# How a nanobody meets ketosteroid isomerase

The starting design is a nanobody (VHH) that rests its framework and its third binding loop, CDR3, against ketosteroid isomerase from Alphaproteobacteria. Every structure and binding effect described here is computed rather than measured in a laboratory.

Target sequence: MTMPKIVASYFEADHRNDADALMDTFTTDAVVDDERSLHQGQEAIRTWWTAAKQASQFVLRPLDVKTDGNVSHVRASVSGAFAGSPITLTHTFTITDEKITKLEIN

Starting design: QLQLVESGGGLVQAGGSMRLSCAASGTIDIKYMGWHRQAPGKQRELVARITGGSTYYDDSVKGRFTISRDNTKNTVYLQMNSLKVEDTAVYYCAAADSSKVTAFTSGNYYWGQGTQVTVSS

Folding the sequences together gives this model.
Amino acid sequence: MTMPKIVASYFEADHRNDADALMDTFTTDAVVDDERSLHQGQEAIRTWWTAAKQASQFVLRPLDVKTDGNVSHVRASVSGAFAGSPITLTHTFTITDEKITKLEIN
Amino acid sequence: QLQLVESGGGLVQAGGSMRLSCAASGTIDIKYMGWHRQAPGKQRELVARITGGSTYYDDSVKGRFTISRDNTKNTVYLQMNSLKVEDTAVYYCAAADSSKVTAFTSGNYYWGQGTQVTVSS
């Protein structure tokens, strides 16, 4: 499985529960669109990720990657303390200047 | 509490059509309704969702499946056309409330029991 370096860094930071490293993967004004809610900017994204980790202790495992220009679609297994676990969710990363400017999770 | 009851599954030949229904009952204000599926040997994955009036479809079903919702009955439908053997799965209805505290979507879903869809060649 070959994915852009910044996307790999995202999953590596997530795996180690390293919030600082995770936030380093995003641009200053990046947006996370988590199915039903928007989180814009470094503070909001950190709060979203930290809250989600606390709530479900989720673990991500990338399954496959499709890259189209500056957009990478990563299907990932999401397991954790929630009903219906594990579930496959597509993580769509938009990359500018080797940083994530948008992450959509569906 | 929220209860979800799926119906409409069964056996269908490839190229055929089928409509799934999911009725929600309970006291929770529902903003999200959707369909996920779990094929043999695979994890449960999103097929389609409707949030307010906005829809999303997995690439594998775009142009073939249509999600719709009757807000007066709290019922969501999945119209499945041009069915393929690869669409064979247990289809689960999902719903989520309007008050969102947890960031990750699957953490606050309510799930139905599932309905089997089998597409034969």

Numbering is sequential along each chain and follows no antibody scheme.

In the binder's framework, Arg44 pairs backbones with target Thr88, Gln43 hydrogen-bonds to target Ser77 and Thr88, and Glu45 forms a salt bridge with target Arg75. In CDR2, Arg49 and Tyr56 meet target Asn106. In CDR3, Phe104 lies among nonpolar target residues including Trp48, Phe58, Val78 and Leu89. This design begins as the current lead, the design each trial is built on and compared with.

## Trial 1

Where does the Y56E, A103D variant stand against the current lead in predicted binding?

Prediction: Far behind, so neither mutation is kept. In the lead, binder Tyr56 rests against target Asn106, and binder Ala103 against target Trp48. The variant cannot be placed reliably. Losing an aromatic contact or putting a charge beside tryptophan could each be costly, but their effects are not separated.

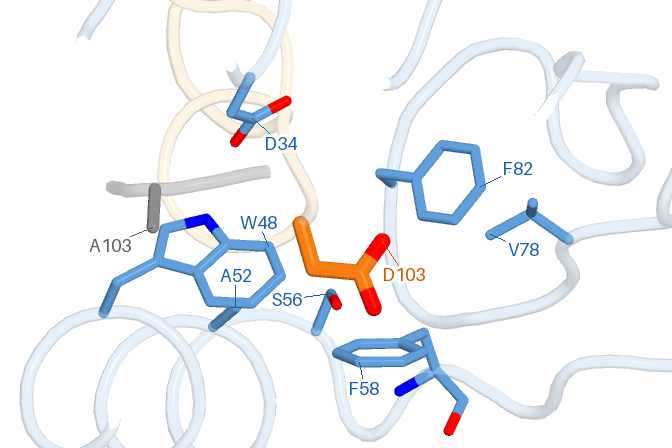
A103D on the earlier pose near target Trp48 and Phe58, with the old side chain gray, the new one orange and target residues blue. Throughout, dashed lines are the polar contacts of just the one model drawn; the text counts only contacts that most of the models share.

## Trial 2

Does T105N bring stronger predicted binding?

Prediction: No, it roughly matches the current lead, which stays. Binder Thr105 has no consistent partner, and asparagine only grazes target Ala55. Binder Ala103 gains contact with target Leu89, while binder Trp111 loses target Ile87. Exchanging these polar side chains seems to rearrange contacts without net benefit.

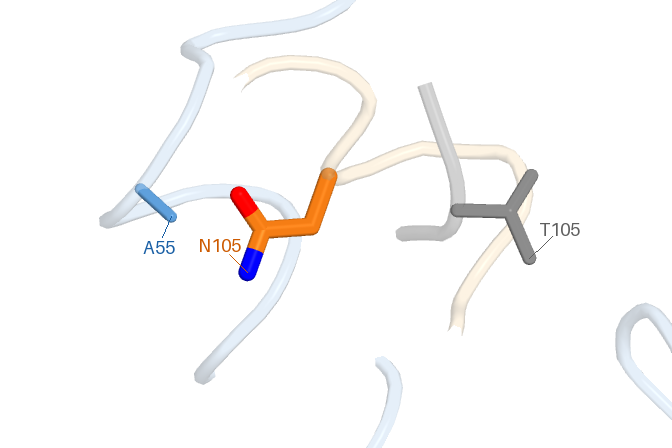
T105N beside target Ala55, with the old binder overlaid on the new pose.

## Trial 3

Is the K100Y variant expected to bind worse?

Prediction: Yes, worse, so lysine stays. Binder Lys100 only brushes target Arg36, and the tyrosine variant has no dependable pose. A rigid ring may be harder to accommodate than a flexible chain, though so faint a contact does not explain the loss.

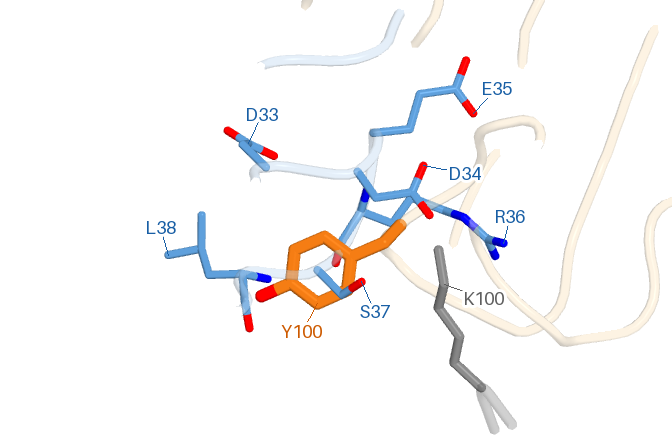
K100Y on the earlier pose, near target Glu35, Arg36 and Ser37.

## Trial 4

Do Y32W and S106P improve modelled binding, or are they a liability?

Prediction: Neither; the pair is about neutral and is not kept. In CDR1, binder Tyr32 lies against target Arg36, whereas tryptophan just reaches target Glu35. Proline at binder position 106 adds a nonpolar contact with target Phe82, where serine has no steady partner. The loss and gain may offset each other.

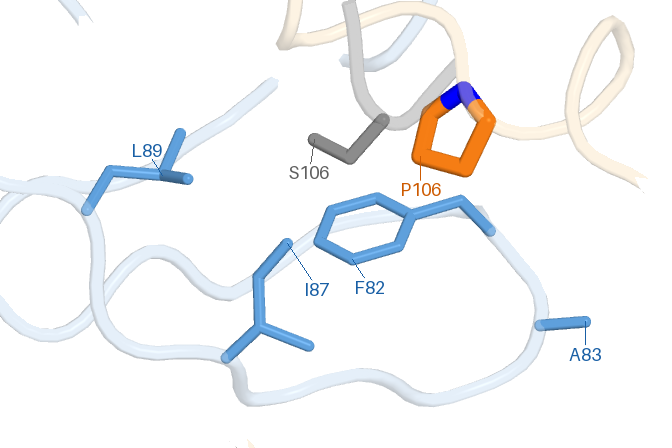
S106P near target Phe82, Ile87 and Leu89.

## Trial 5

How does the K100S, T105S variant compare with the current lead in computed binding?

Prediction: About level, and the lead is unchanged. Binder Ser100 skims target Arg36 as lysine does, and binder position 105 still has no regular partner. Binder Tyr109 loses its hydrogen bond to target Glu35, suggesting that this bond is dispensable here.

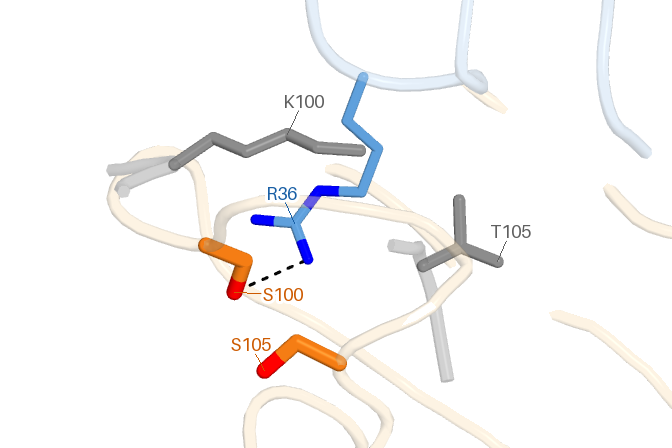
K100S and T105S with target Arg36, the old binder overlaid on the new pose.

## Trial 6

Do K100R and T105S strengthen predicted binding?

Prediction: No, binding is much like that of the current lead, which stays. Arginine at binder position 100 leans on target Ser37, replacing lysine's faint touch on target Arg36. Binder Ser105, like threonine, makes no lasting contact. Position 100 thus appears to tolerate small or flexible polar residues without rewarding them.

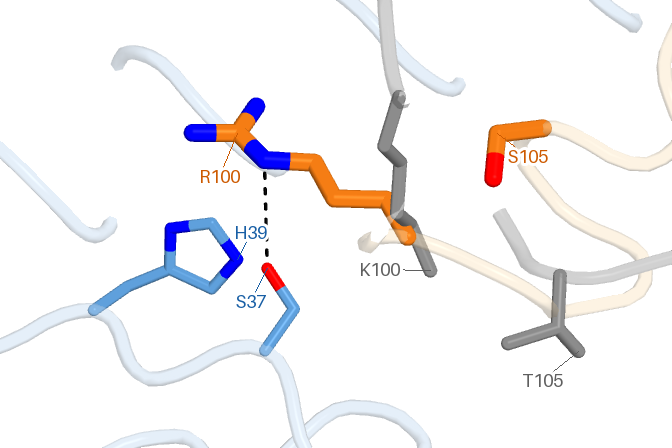
K100R and T105S with target Ser37 and His39, the old binder overlaid on the new pose.

## Trial 7

Is the A103P, F104R variant predicted to bind worse?

Prediction: No, better, and it becomes the current lead. Binder Pro103 exchanges alanine's contact with target Trp48 for the nonpolar patch of target Phe82, Ile87 and Leu89. Binder Arg104 gives up some of phenylalanine's packing and its backbone bond to target Asp34. It still lies against target Trp48, Phe58 and Ile105, however, and adds a hydrogen bond to target Tyr10. Either proline's packing or arginine's polar reach could account for the gain.

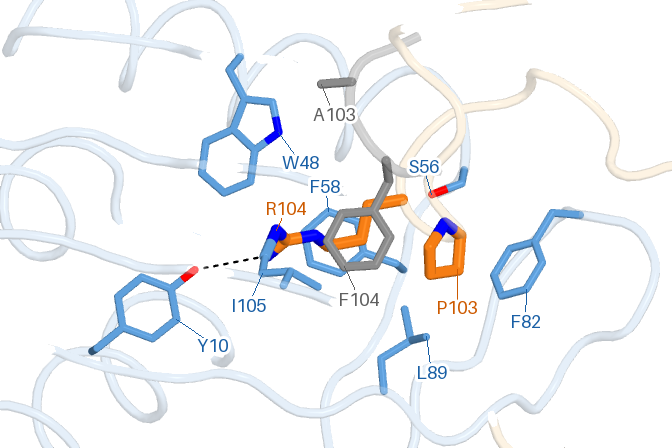
A103P and F104R among target Tyr10, Trp48, Phe58 and Phe82.

## Trial 8

Are S99Y and Y109I a predicted improvement or a liability?

Prediction: A large liability, so both are dropped. In the lead, binder Ser99 has no stable contact, and binder Tyr109 hydrogen-bonds to target Glu35. No trustworthy pose emerges for the variant. Isoleucine lacks tyrosine's hydroxyl, but trial 5 loses that bond harmlessly, so altered loop shape or added bulk at position 99 may matter more.

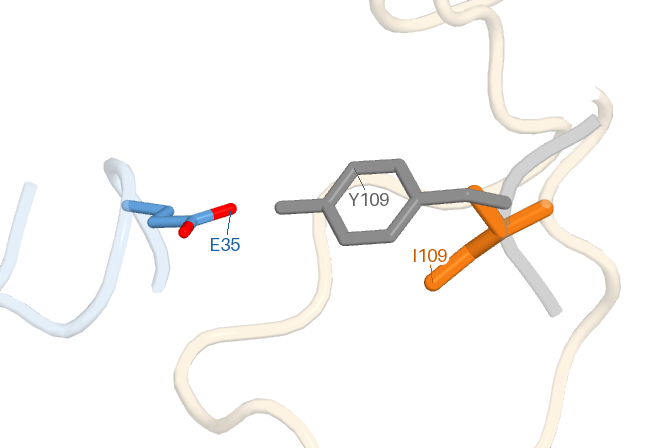
Y109I on the earlier pose, beside target Glu35.

## Trial 9

Where does modelled binding stand with K100R, T102Y, R104F and T105G?

Prediction: Far behind the current lead, which stays. In the lead, binder Thr102 hydrogen-bonds to target Asp34 and binder Arg104 to target Tyr10. Binder Thr105 grazes a target helix, while Lys100 is unengaged. The variant's placement is uncertain. Lost hydrogen bonds or a loop loosened by glycine are plausible causes, but no single mutation can be blamed.

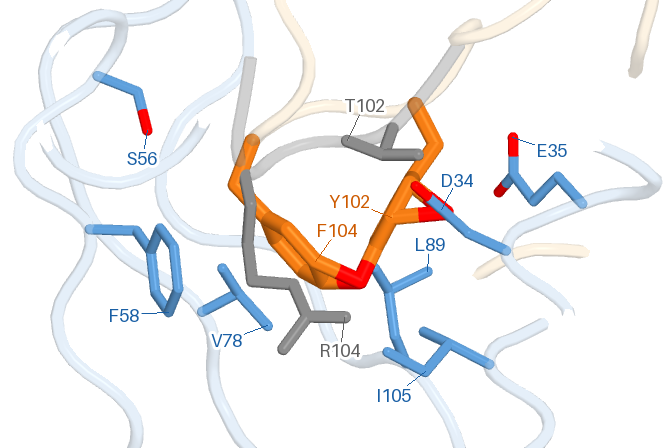
R104F and T102Y near target Asp34, Phe58 and Leu89.

## Trial 10

Do S54Q, S99Q, T102K and P103E produce stronger computed binding?

Prediction: No, binding weakens, and none is kept. Binder Ser54 and Ser99 have little or no target contact in the lead, but Thr102 bonds to target Asp34, and Pro103 covers target Phe82, Ile87 and Leu89. Glutamate probably suits that nonpolar patch poorly, although the accompanying mutations and an unresolved pose leave the cause open.

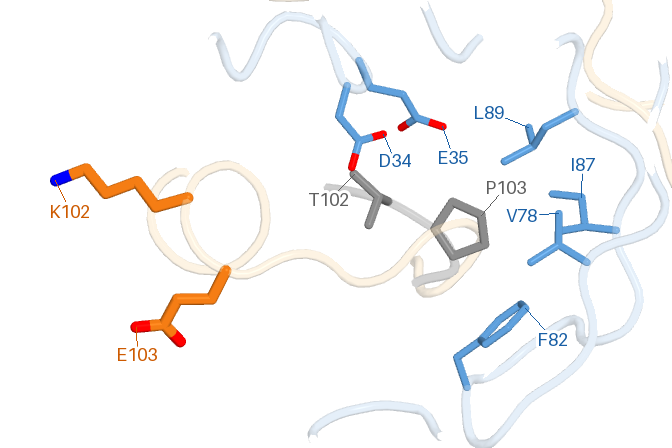
P103E and T102K on the earlier pose, near target Asp34, Phe82 and Ile87.

## Trial 11

Is the T51S variant expected to bind less well?

Prediction: No, about equally, and the current lead keeps threonine. Both side chains at binder position 51 rest against target Arg36. Serine lacks only a methyl group, which apparently adds little at this CDR2 contact.

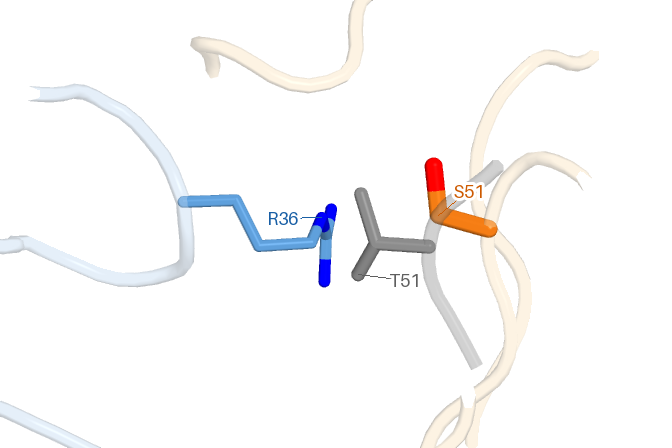
T51S beside target Arg36.

## Trial 12

Do R49K and S106R help or hinder predicted binding?

Prediction: Neither; they are roughly neutral and are not carried forward. Binder Lys49 keeps arginine's hydrogen bond to target Asn106 and adds a salt bridge to target Glu35. Binder Arg106 trades serine's contact with target Ala55 for salt bridges to target Asp34 and Glu35, plus packing against target Ile87 and Leu89. Meanwhile, binder Leu46 and Thr51 lose contacts. Those losses, or the cost of stripping water from charges, may cancel the gains.

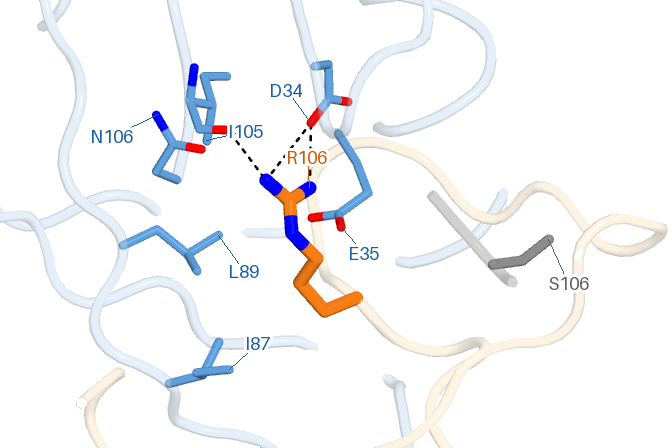
S106R near target Asp34, Glu35 and Ile87, with the old binder overlaid on the new pose.

## Trial 13

How does predicted binding with S99D, T102S, R104F and T105S compare with the current lead's?

Prediction: It falls far behind, and the lead stays. The mutations replace the binder's unengaged Ser99, its lightly touching Thr105, and its hydrogen-bond partners for target Asp34 and Tyr10. Without a reliable pose, the new contacts are unknown. As in trial 9, changing binder positions 102, 104 and 105 together may unsettle the loop.

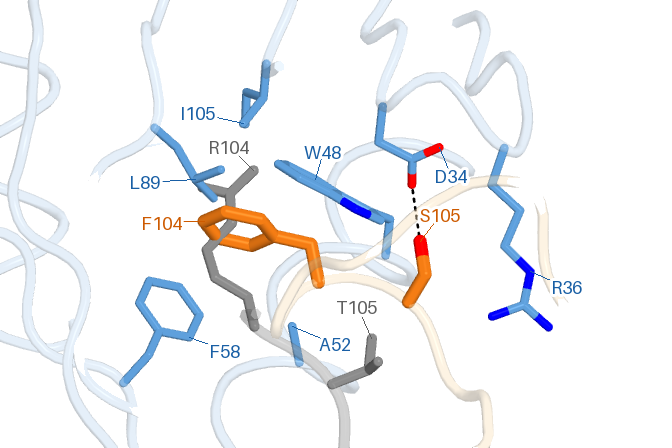
R104F and T105S near target Trp48, Ala52 and Phe58.

## Trial 14

Does P103V bring stronger modelled binding?

Prediction: Yes, and this variant becomes the current lead. Binder Val103 meets the same target residues as proline: Phe82, Ile87 and Leu89. Binder Gln43 gains packing against target Ser77 and Ile87, and binder Arg104 against target Phe82. Valine preserves the nonpolar character while freeing the backbone from proline's ring, which may allow a closer fit.

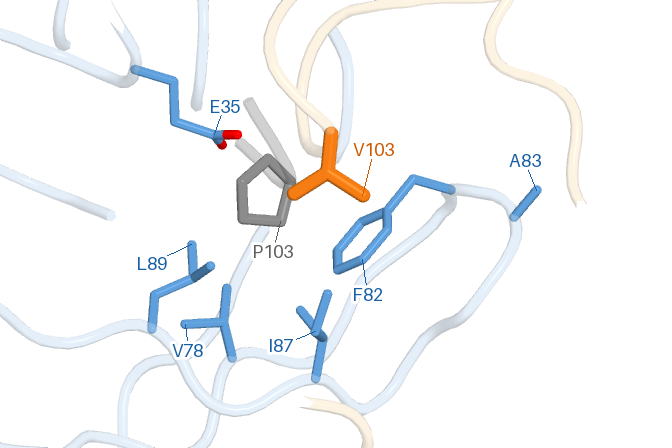
P103V beside target Phe82, Ile87 and Leu89.

## Trial 15

Is the S106V variant predicted to bind worse?

Prediction: Yes, worse, so the lead keeps serine. Binder Ser106 has no steady partner, whereas valine reaches target Ser56, Phe58 and Phe82. The pose shifts, however: binder Val103 loses target Phe82 and Ile87, and binder Gln43 also loses Ile87. In this loop, the two valines may compete for neighbouring nonpolar surface.

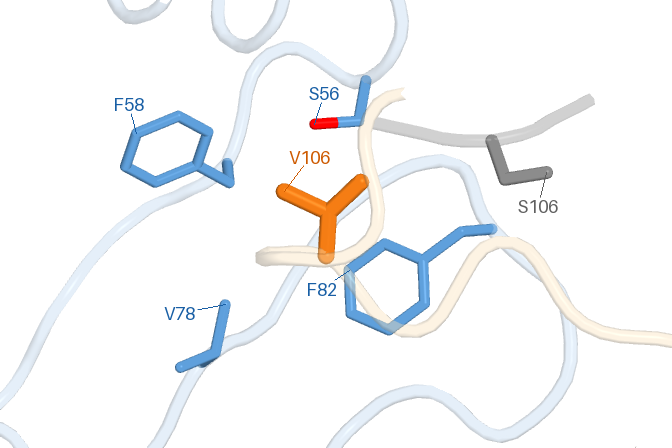
S106V near target Ser56, Phe58 and Phe82, with the old binder overlaid on the new pose.

## Trial 16

Does R49K alone improve computed binding, or is it a liability?

Prediction: It is a large liability, and arginine stays. Binder Arg49 lies against target Arg36 despite their like charges, and hydrogen-bonds to target Asn106. Lysine keeps only the hydrogen bond, while binder Glu45 and Thr105 lose packing. Arginine's flat guanidinium group may give support that lysine cannot. The same mutation is tolerated in trial 12, alongside binder Pro103 and Arg106, so its cost seems to depend on context.

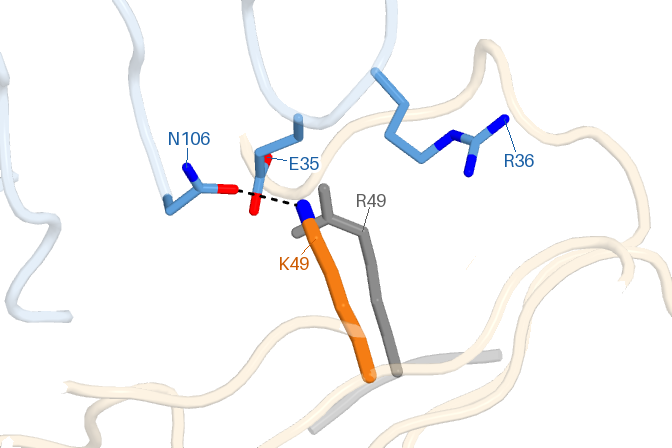
R49K near target Glu35, Arg36 and Asn106.

## Trial 17

Where does the T102Y, R104Y variant stand in predicted binding?

Prediction: Behind the current lead, so neither mutation is kept. Binder position 102 moves from target Asp34 and Glu35 to target His39 and Trp48. Where binder Arg104 touches target Phe58 and Phe82, tyrosine spreads across a surface including target Trp48, Phe58, Leu60 and Leu89, and hydrogen-bonds to target His91. Binder Val103 again loses target Phe82 and Ile87, which may outweigh the new packing.

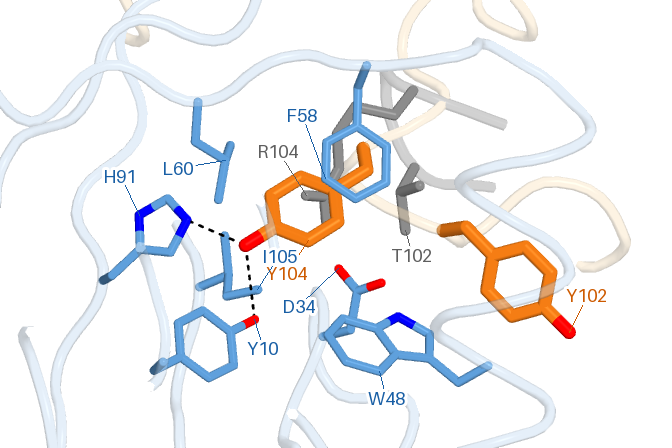
R104Y and T102Y among target Asp34, Trp48, Phe58 and His91.

## Trial 18

Do I28S, V103P, R104F and S106V yield stronger predicted binding?

Prediction: Yes, and the variant becomes the current lead. Binder Pro103 leaves valine's site for target Ala51 and Ala52, making a backbone hydrogen bond to target Trp48. Binder Val106, replacing an unengaged serine, takes over target Phe82, Ile87 and Leu89. Binder Phe104 loses arginine's backbone bond to target Ser56 but settles against target Phe58, Val78 and Leu89. Binder Thr105 gains hydrogen bonds to target Asp34, while position 28 has no steady contact before or after.

Unlike in trial 15, the nonpolar residues seem to occupy complementary sites, though the gain can be credited only to the combination.

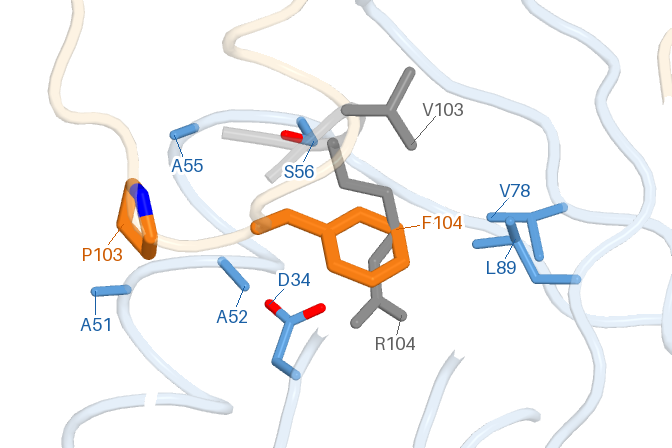
R104F and V103P near target Ala51, Ala52, Val78 and Leu89.

## Trial 19

Is the F104H variant expected to bind worse?

Prediction: Yes, worse, so phenylalanine stays. Binder His104 keeps target Phe58, touches target Ala52 and Phe82, and hydrogen-bonds to target Ser56, but leaves target Val78 and Leu89. Binder Thr105 loses a bond to target Asp34, and binder Gln43 and Arg44 lose target Ile87. The smaller, more polar ring probably fills this hydrophobic site less well.

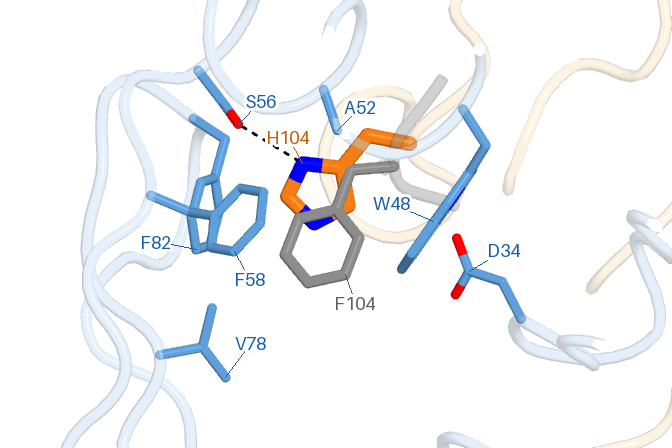
F104H among target Ser56, Phe58, Val78 and Phe82.

## What this target wants from a binder

The best design overall comes from trial 18 and differs from the start by I28S, A103P and S106V. Its predicted binding is far better than the starting design's, with moderate confidence in the modelled interface.

Final design: QLQLVESGGGLVQAGGSMRLSCAASGTSDIKYMGWHRQAPGKQRELVARITGGSTYYDDSVKGRFTISRDNTKNTVYLQMNSLKVEDTAVYYCAAADSSKVTPFTVGNYYWGQGTQVTVSS

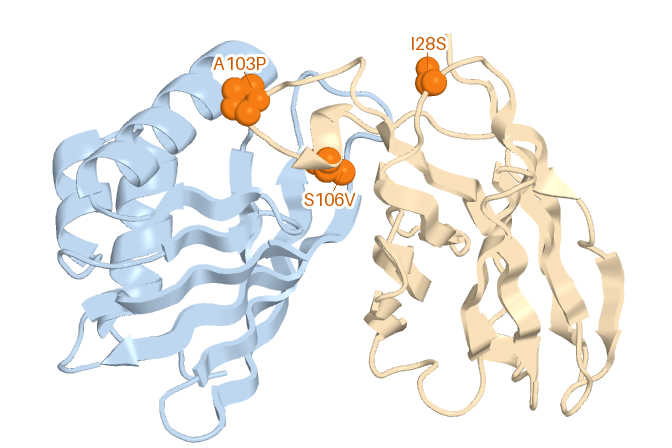
The final complex, with the target pale blue, the binder pale orange and side chains that differ from the start as orange spheres.

The predictions favor a CDR3 that shares out the target's nonpolar surface: proline at binder position 103 against the helix, phenylalanine at 104 against target Phe58, Val78 and Leu89, and valine at 106 on target Phe82, Ile87 and Leu89. Binder Thr105 adds a polar link to target Asp34. Arginine also serves at 104 when proline or valine at 103 covers the Phe82 patch, so these positions are best chosen together.

Outside CDR3, the predictions favor keeping binder Arg49 beside target Asn106. Binder Gln43, Arg44 and Glu45 hold the target's strands through polar contacts in both the starting and final models, although no trial mutates them.

The predictions disfavor histidine at binder position 104, tyrosine at 100, lysine alone at 49, and valine at 106 alongside Val103 and Arg104. Combinations that put an acid at 103 or replace Thr102 also fare poorly. Extra salt bridges or aromatic contacts do not guarantee better predicted binding, particularly when existing packing is lost.